The target is a SnoaL-like protein from Paenibacillus.

Target sequence: MNQAIIEKHMYSVWSETDREKRRATIDEVYAENCLIYDPLFQEPFQGHSRLMDLIDNVQNQFPESVFRIESYDFHHHAVRLHWSYGKSEESPLVTGEDFMLFEGDKIQTMYIYIDQLS

Starting minibinder sequence: SLFPYEARALRLYREFRREFEEFTEEFGDEVKDAEDEDGKLYREIRRQLRIIEEYVEEGDYEALVDSSFLLVALINIIRRLLERMEAKRQ

The two are predicted to dock like this:
């Protein structure tokens, strides 16, 4: 498992506000035909353009808030990542998990969980 | 009739509105015109409520669903503001 990909996923994609830089990193770390299952939406987001749409939706709502890695673990081709979202680590606005399945060094499938929905 | 994701978004909106109204009843006079960070935060929460409320009134359920992540955050924000205001009274 290339741990740099996990760092890029959070800090160079979900927390990256420059759309050109974000798209370039998506192209690097997500499979072209990736499937993203977000608990807030019925249909999965398929592919890089749809993933950009999902991230745009979140970032347009809270300027200056970012996603942060709290912890992660992995085995085989799967990563479970715990994240927080907010202006500071001490007072996150939202918390949750990304469960990611890799094909080689690229994220192929991701299930997003939001703690406050349970 | 609503689809499940629209129904959830509507429940989040109703929870947020209820908590905001309860906060306002208890602390509104202290914060609504205050120039400190709590007053600024209250007015921003109120502004967001009015925007989302318009989606509901117009039946724009796509925009309401798109607001679901924001609604989760706003509920947490208003709860923290409540805790802060209660602590100030102690």
């Amino acid at each position: 498992m290339n741990q740099a990909i996990i760092e890029k996923h959070m800090y160079s994609v979900w927390s990256e506000t420059d759309r050109e830089k974000r798209r370039a990193t998506i192209d690097e770390v997500y499979a072209e035909n990736c499937l993203i299952y977000d608990p807030l939406f019925q249909e999965p987001f398929q592919g890089h353009s749809r993933l950009m749409d999902l991230i745009d939706n979140v970032q347009n709502q809270f300027p200056e808030s970012v996603f942060r890695i709290e912890s992660y673990d992995f085995h085989h081709h799967a990563v479970r990542l715990h994240w927080s979202y907010g202006k500071s680590e001490e007072s996150p606005l939202v918390t949750g998990e990304d469960f990611m399945l890799f094909e080689g060094d690229k994220i192929q499938t991701m299930y997003i969980y939001i703690d406050q929905l349970s | 009739s609503l689809f499940p994701y629209e129904a959830r978004a509507l429940r989040l909106y109703r929870e947020f509105r209820r908590e905001f109204e309860e906060f306002t009843e208890e602390f509104g006079d202290e914060v609504k015109d205050a120039e400190d960070e709590d007053g600024k935060l209250y007015r921003e929460i109120r502004r967001q409520l009015r925007i989302i409320e318009e989606y509901v009134e117009e039946g724009d359920y796509e925009a309401l669903v798109d607001s679901s992540f924001l609604l989760v955050a706003l509920i947490n924000i208003i709860r923290r503001l409540l805790e802060r205001m209660e602590a100030k009274r102690q």

All structures and effects on binding described here were predicted by computer rather than measured.

## Variant 1: V72I

V72, on the binder's third helix, sat against V94 and Q116 of the target. Replacing it with isoleucine made predicted binding stronger, and this variant became the running best. I72 kept those neighbours and also reached the target's L117, so the extra carbon probably helped by covering more hydrophobic surface.

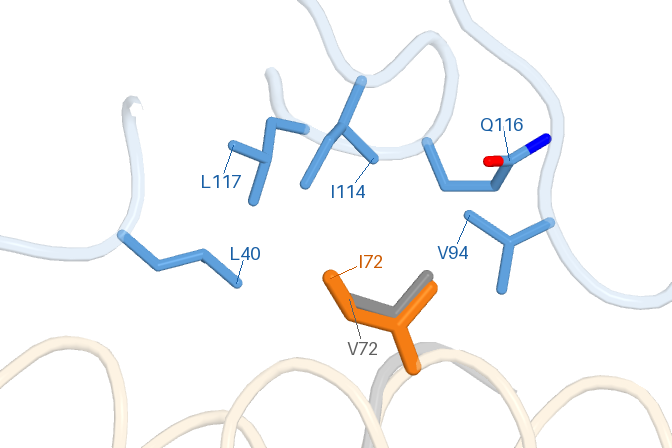
V72I, with the old side chain in gray, the new one in orange, and target residues L40, V94, I114, Q116 and L117 in blue. Here and below, any dashes link polar atoms that lie close in one sampled model; the description keeps to bonds found in a majority of the models.

## Variant 2: D66T

On the same helix, D66 formed hydrogen bonds through its backbone to the target's N57 and Q61. With threonine here, predicted affinity was about the same, and aspartate stayed. T66 bonded to N57 but no longer to Q61, suggesting that the latter bond contributed little.

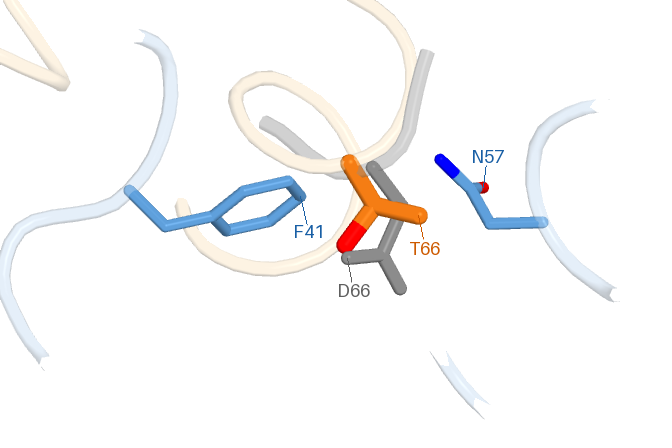
D66T beside target residues F41 and N57.

## Variant 3: R80Q

Farther along the third helix, R80 lay against the target's S91 and hydrogen-bonded to the backbone of S91 and P92. The modelled interaction got stronger with glutamine, so R80Q joined V72I in the running best.

Q80 made the same contacts, which leaves the gain unexplained. Possibly a shorter, neutral side chain can serve this loop while giving up less freedom of movement.

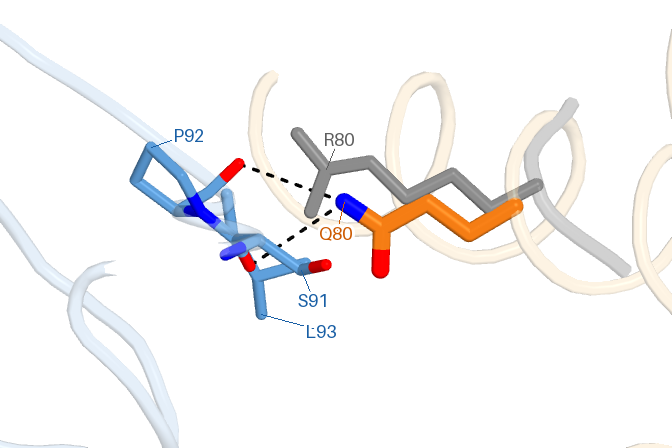
R80Q with target residues S91, P92 and L93.

## Variant 4: E44F

This substitution put phenylalanine on the binder's second helix, where E44 had no consistent contact with the target. Predicted binding was essentially unchanged, and the variant was set aside. F44 settled against the target's F62 and P63, while the binder's D66 lost its backbone hydrogen bond to target Q61. The added hydrophobic contact brought no evident net benefit.

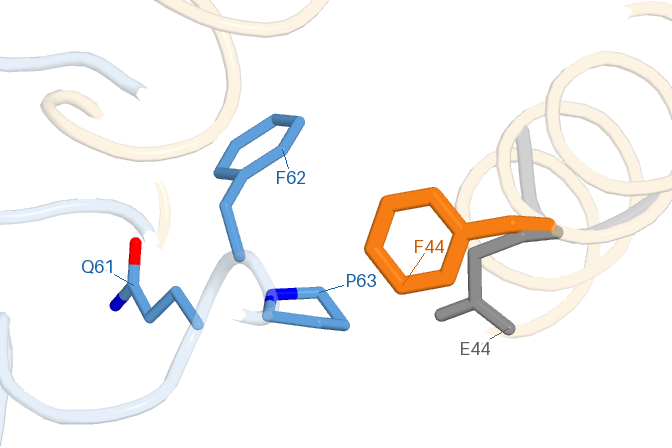
E44F near target residues Q61, F62 and P63.

## Variant 5: S68A

S68, on the third helix, touched the target's L40. Changing it to alanine left predicted affinity level with the running best, which kept its serine. A68 still touched L40, so the hydroxyl group appeared dispensable.

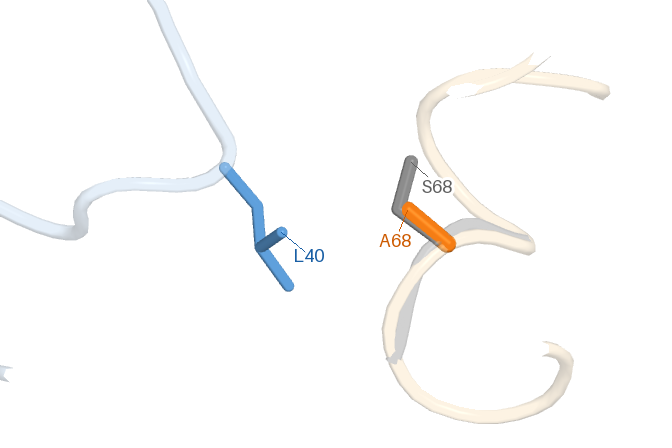
S68A next to target residue L40.

## Variant 6: D66Q

Glutamine replaced the binder's D66, whose backbone bonded to the target's N57 and Q61. The modelled interaction held steady, and the substitution was not kept. Q66 reached the target's F41 and retained the bond to N57, but lost the one to Q61. These changes may have been minor, or may have cancelled out.

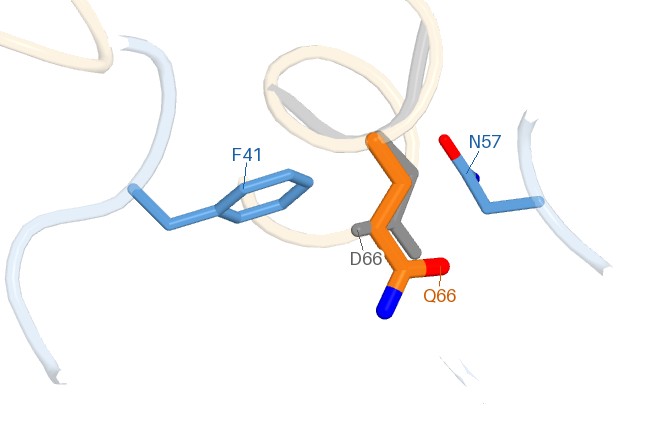
D66Q with target residues F41 and N57.

## Variant 7: Y5A

On the binder's first helix, Y5 rested on a target loop at L40, F41 and Q42. Cutting it back to alanine made little difference to predicted binding, and tyrosine remained. A5 lost touch with L40 but stayed against F41 and Q42, and its backbone gained a hydrogen bond to Q42. An aromatic ring did not seem necessary here.

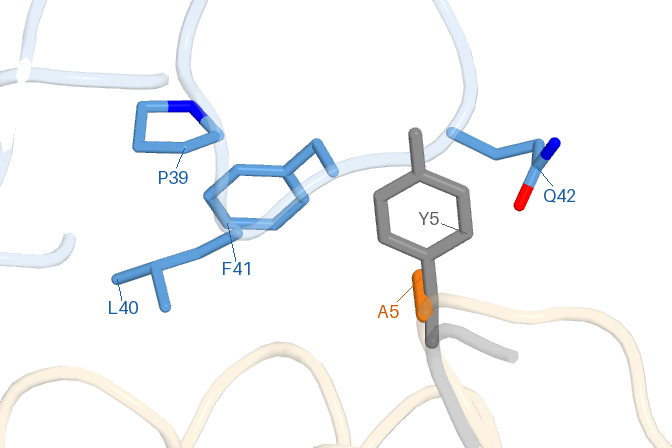
Y5A alongside target residues P39, L40, F41 and Q42.

## Variant 8: S68Y

The binder's S68, next to the target's L40, was changed to tyrosine. Predicted affinity was far lower than for the running best, and the variant was dropped.

Y68 contacted the target's D38, L40 and F41 and hydrogen-bonded to D38. The binder's Y5, R8 and L12 also gained contacts, with target P39, L40 and L117 respectively. However, binder F69 came away from L40, and binder Q80 lost its hydrogen bond to the backbone of target S91. The ring was probably too bulky for a space that suited serine or alanine, and shifted the binder at the expense of more useful packing.

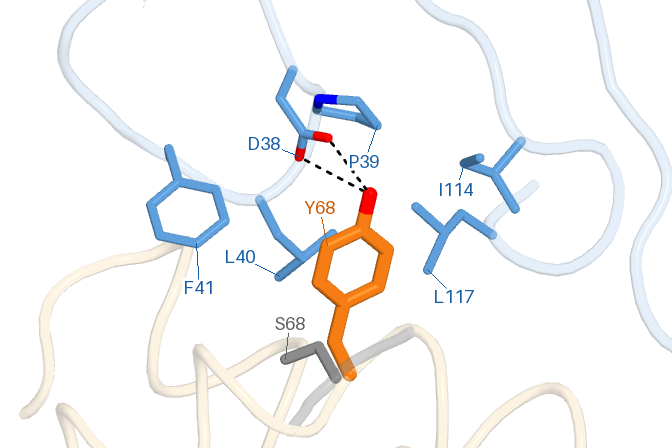
S68Y among target residues D38, P39, L40, F41, I114 and L117.

## Variant 9: D66H

Histidine was tried in place of D66, with its backbone bonds to the target's N57 and Q61. Predicted binding came out about equal, leaving the running best as it was. H66 leaned on the target's F41 and N57 and kept only the bond to N57. As with glutamine, reaching F41 gave no apparent advantage.

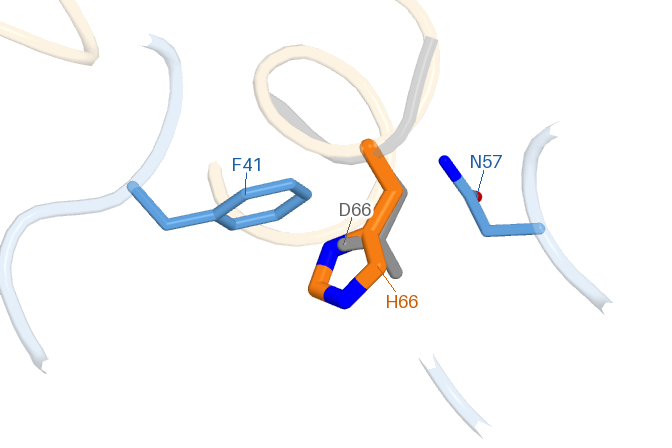
D66H near target residues F41 and N57.

## Variant 10: A73D

A73, on the third helix, pressed its methyl group against the target's L93. With aspartate in its place, the modelled interaction got much weaker, so alanine was retained.

The binder could not be placed reliably on the target, so there were no new contacts to interpret. A plausible cause is that aspartate's short side chain held a negative charge close to hydrophobic surface, with little room to reach water or a polar partner.

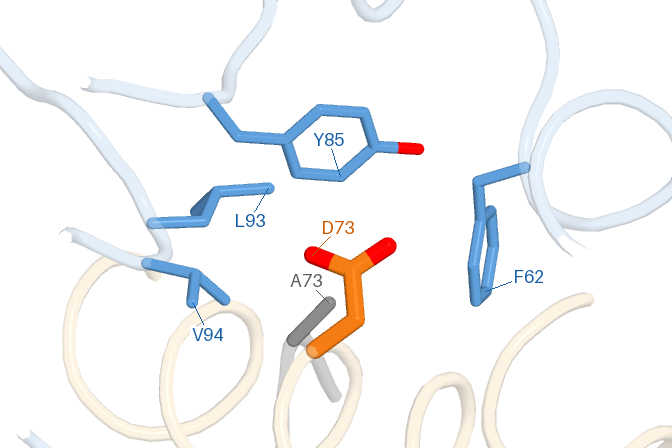
A73D with target residues F62, Y85, L93 and V94.

## Variant 11: F69L

The ring of F69, also on the third helix, nestled among the target's L40, V58, F67, Y85 and V94. Swapping it for leucine made predicted binding far weaker, and phenylalanine stayed.

L69 still met L40, V58 and V94 and picked up the target's F62, but no longer reached F67 or Y85. The binder's Q80 also lost its hydrogen bond to the backbone of target S91. Hydrophobic character alone was apparently insufficient: this pocket seems to need the reach and flat shape of a ring to engage its aromatic residues.

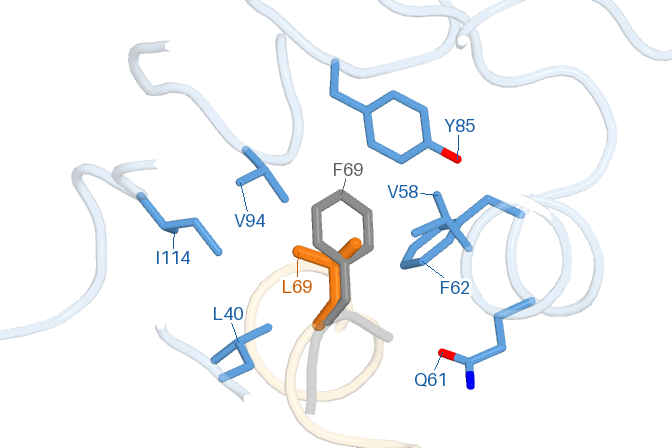
F69L among target residues L40, V58, Q61, F62, Y85, V94 and I114.

## Variant 12: A73E

Glutamate replaced A73, the binder residue resting on the target's L93. Predicted affinity stayed close to that of the running best, and the substitution was not adopted.

E73 lay against the target's Y85 instead, and the binder's L41, E44 and I45 all came into contact with target F62. Meanwhile, binder D66 and L70 lost their backbone bonds to target Q61, and L70 stopped touching it. Glutamate carries the same charge as aspartate, so charge alone cannot explain the A73D result. The longer side chain may have let the charge find a tolerable position as the interface readjusted.

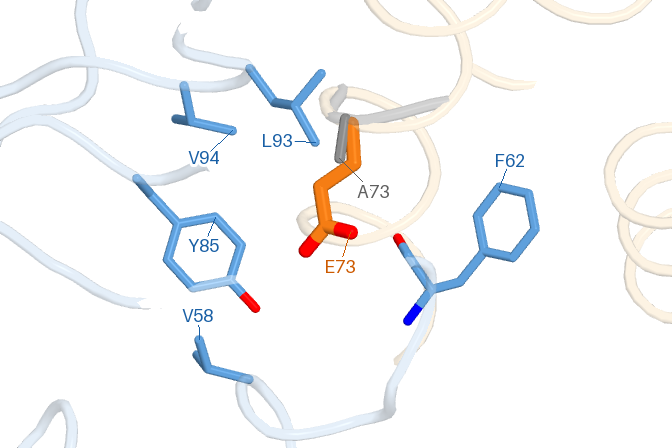
A73E with target residues V58, F62, Y85, L93 and V94.

## Variant 13: D66N

D66, bonded through its backbone to the target's N57 and Q61, was exchanged for asparagine, its neutral counterpart. There was no appreciable change in the modelled interaction, and the running best stood. N66 bonded only to N57, and the binder's L70 also lost its backbone bond to Q61. Neither the negative charge nor these Q61 bonds looked essential.

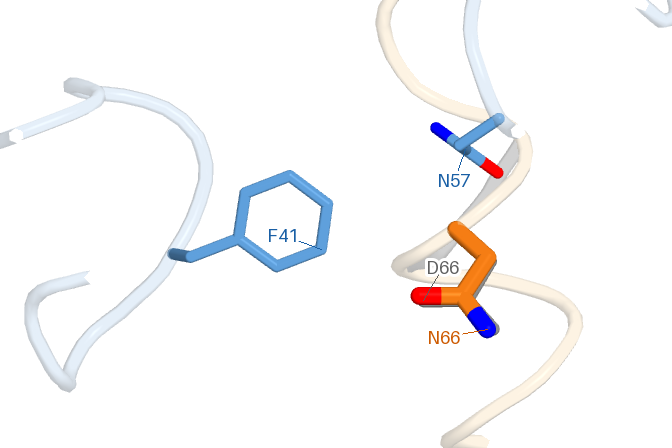
D66N beside target residues F41 and N57.

## Variant 14: R8Q

From the first helix, R8 hydrogen-bonded to the backbone of the target's P39 and touched its L117. Glutamine gave much the same predicted affinity and was not carried forward. Q8 preserved both interactions, while the binder's Y5 gained contact with P39. A neutral hydrogen-bond donor seemed to do this job as well as a charged one.

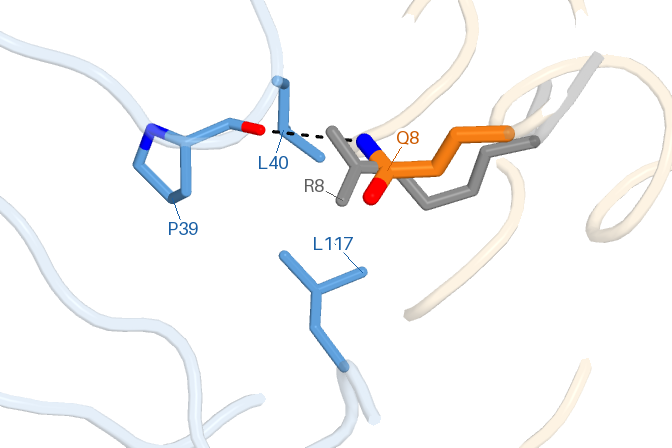
R8Q with target residues P39, L40 and L117.

## Variant 15: D66S

This variant put serine at D66, where the binder's backbone bonded to the target's N57 and Q61. Predicted binding hardly moved, so aspartate was kept. S66 maintained both bonds, as might be expected for interactions made by the main chain.

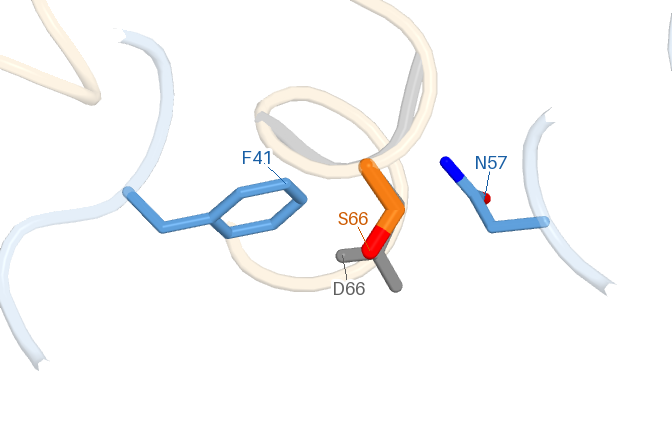
D66S next to target residues F41 and N57.

## Variant 16: D66E

Glutamate lengthened the acidic side chain of D66, the backbone partner of the target's N57 and Q61. The result was a similar predicted affinity and no change to the running best. Like glutamine, E66 touched the target's F41 and kept only the bond to N57, another sign that the side chain mattered little here.

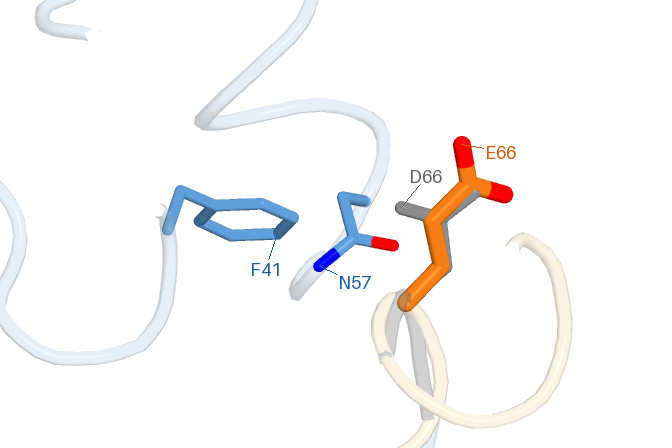
D66E alongside target residues F41 and N57.

## Variant 17: I77A

I77, on the third helix, lay against the target's F62 and L93. When it was trimmed to alanine, predicted affinity was higher, and I77A entered the running best.

A77 touched only F62, but contacts appeared elsewhere. The binder's R8 met target L40, its E44 met target P63, and its Q48 hydrogen-bonded to the backbone of target Q61. Removing bulk may have allowed the first and second helices to settle closer to the target.

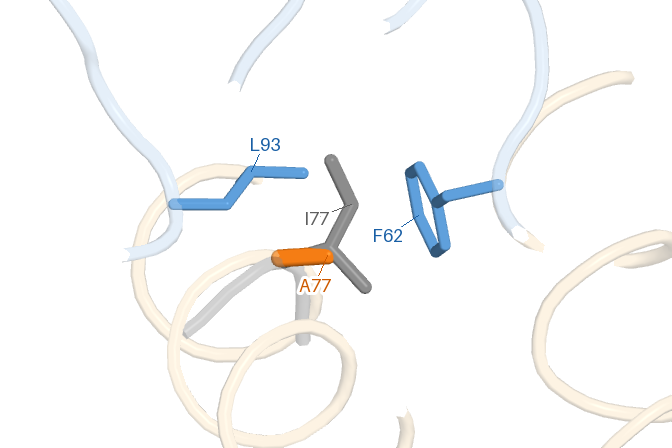
I77A with target residues F62 and L93.

## The overall best design

The best design carried V72I/I77A/R80Q. Its predicted binding was far stronger than that of the starting design, and its interface was modelled with confidence.

Final sequence: SLFPYEARALRLYREFRREFEEFTEEFGDEVKDAEDEDGKLYREIRRQLRIIEEYVEEGDYEALVDSSFLLIALINAIRQLLERMEAKRQ

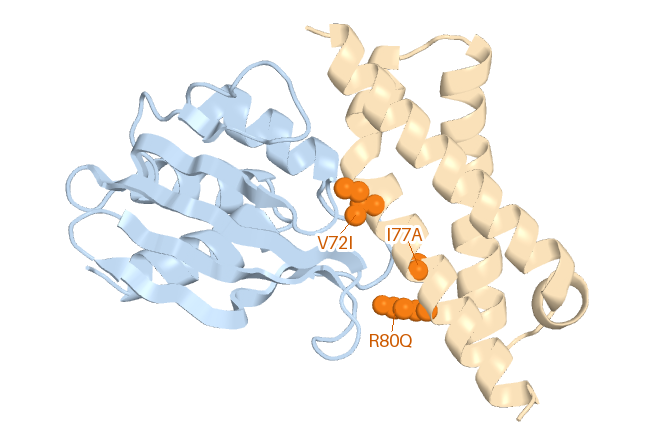
The whole final complex, with the target in pale blue, the binder in pale orange, and the V72I/I77A/R80Q side chains as orange spheres.

## What this target wants from a binder

The predictions favor an interface carried by the binder's third helix, with phenylalanine at position 69 filling the pocket formed by the target's L40, V58, F67, Y85 and V94. Isoleucine at 72 extends the hydrophobic contact to target L117, while small alanines at 73 and 77 suit target L93 and F62. Farther along, the neutral amides of N76 and Q80 hydrogen-bond to the backbone of the target's S91 to L93 loop, although no alternative to N76 was tried.

Binder positions 5, 8 and 44 each tolerated the substitution tested, and position 66 accepted every side chain tried while keeping its backbone bond to target N57. The predictions argue against a bulky ring at 68, leucine in place of the ring at 69, and aspartate at 73, even though glutamate was tolerated there. They also prefer alanine to the larger isoleucine at 77, so each side chain is best sized to its own space on the target.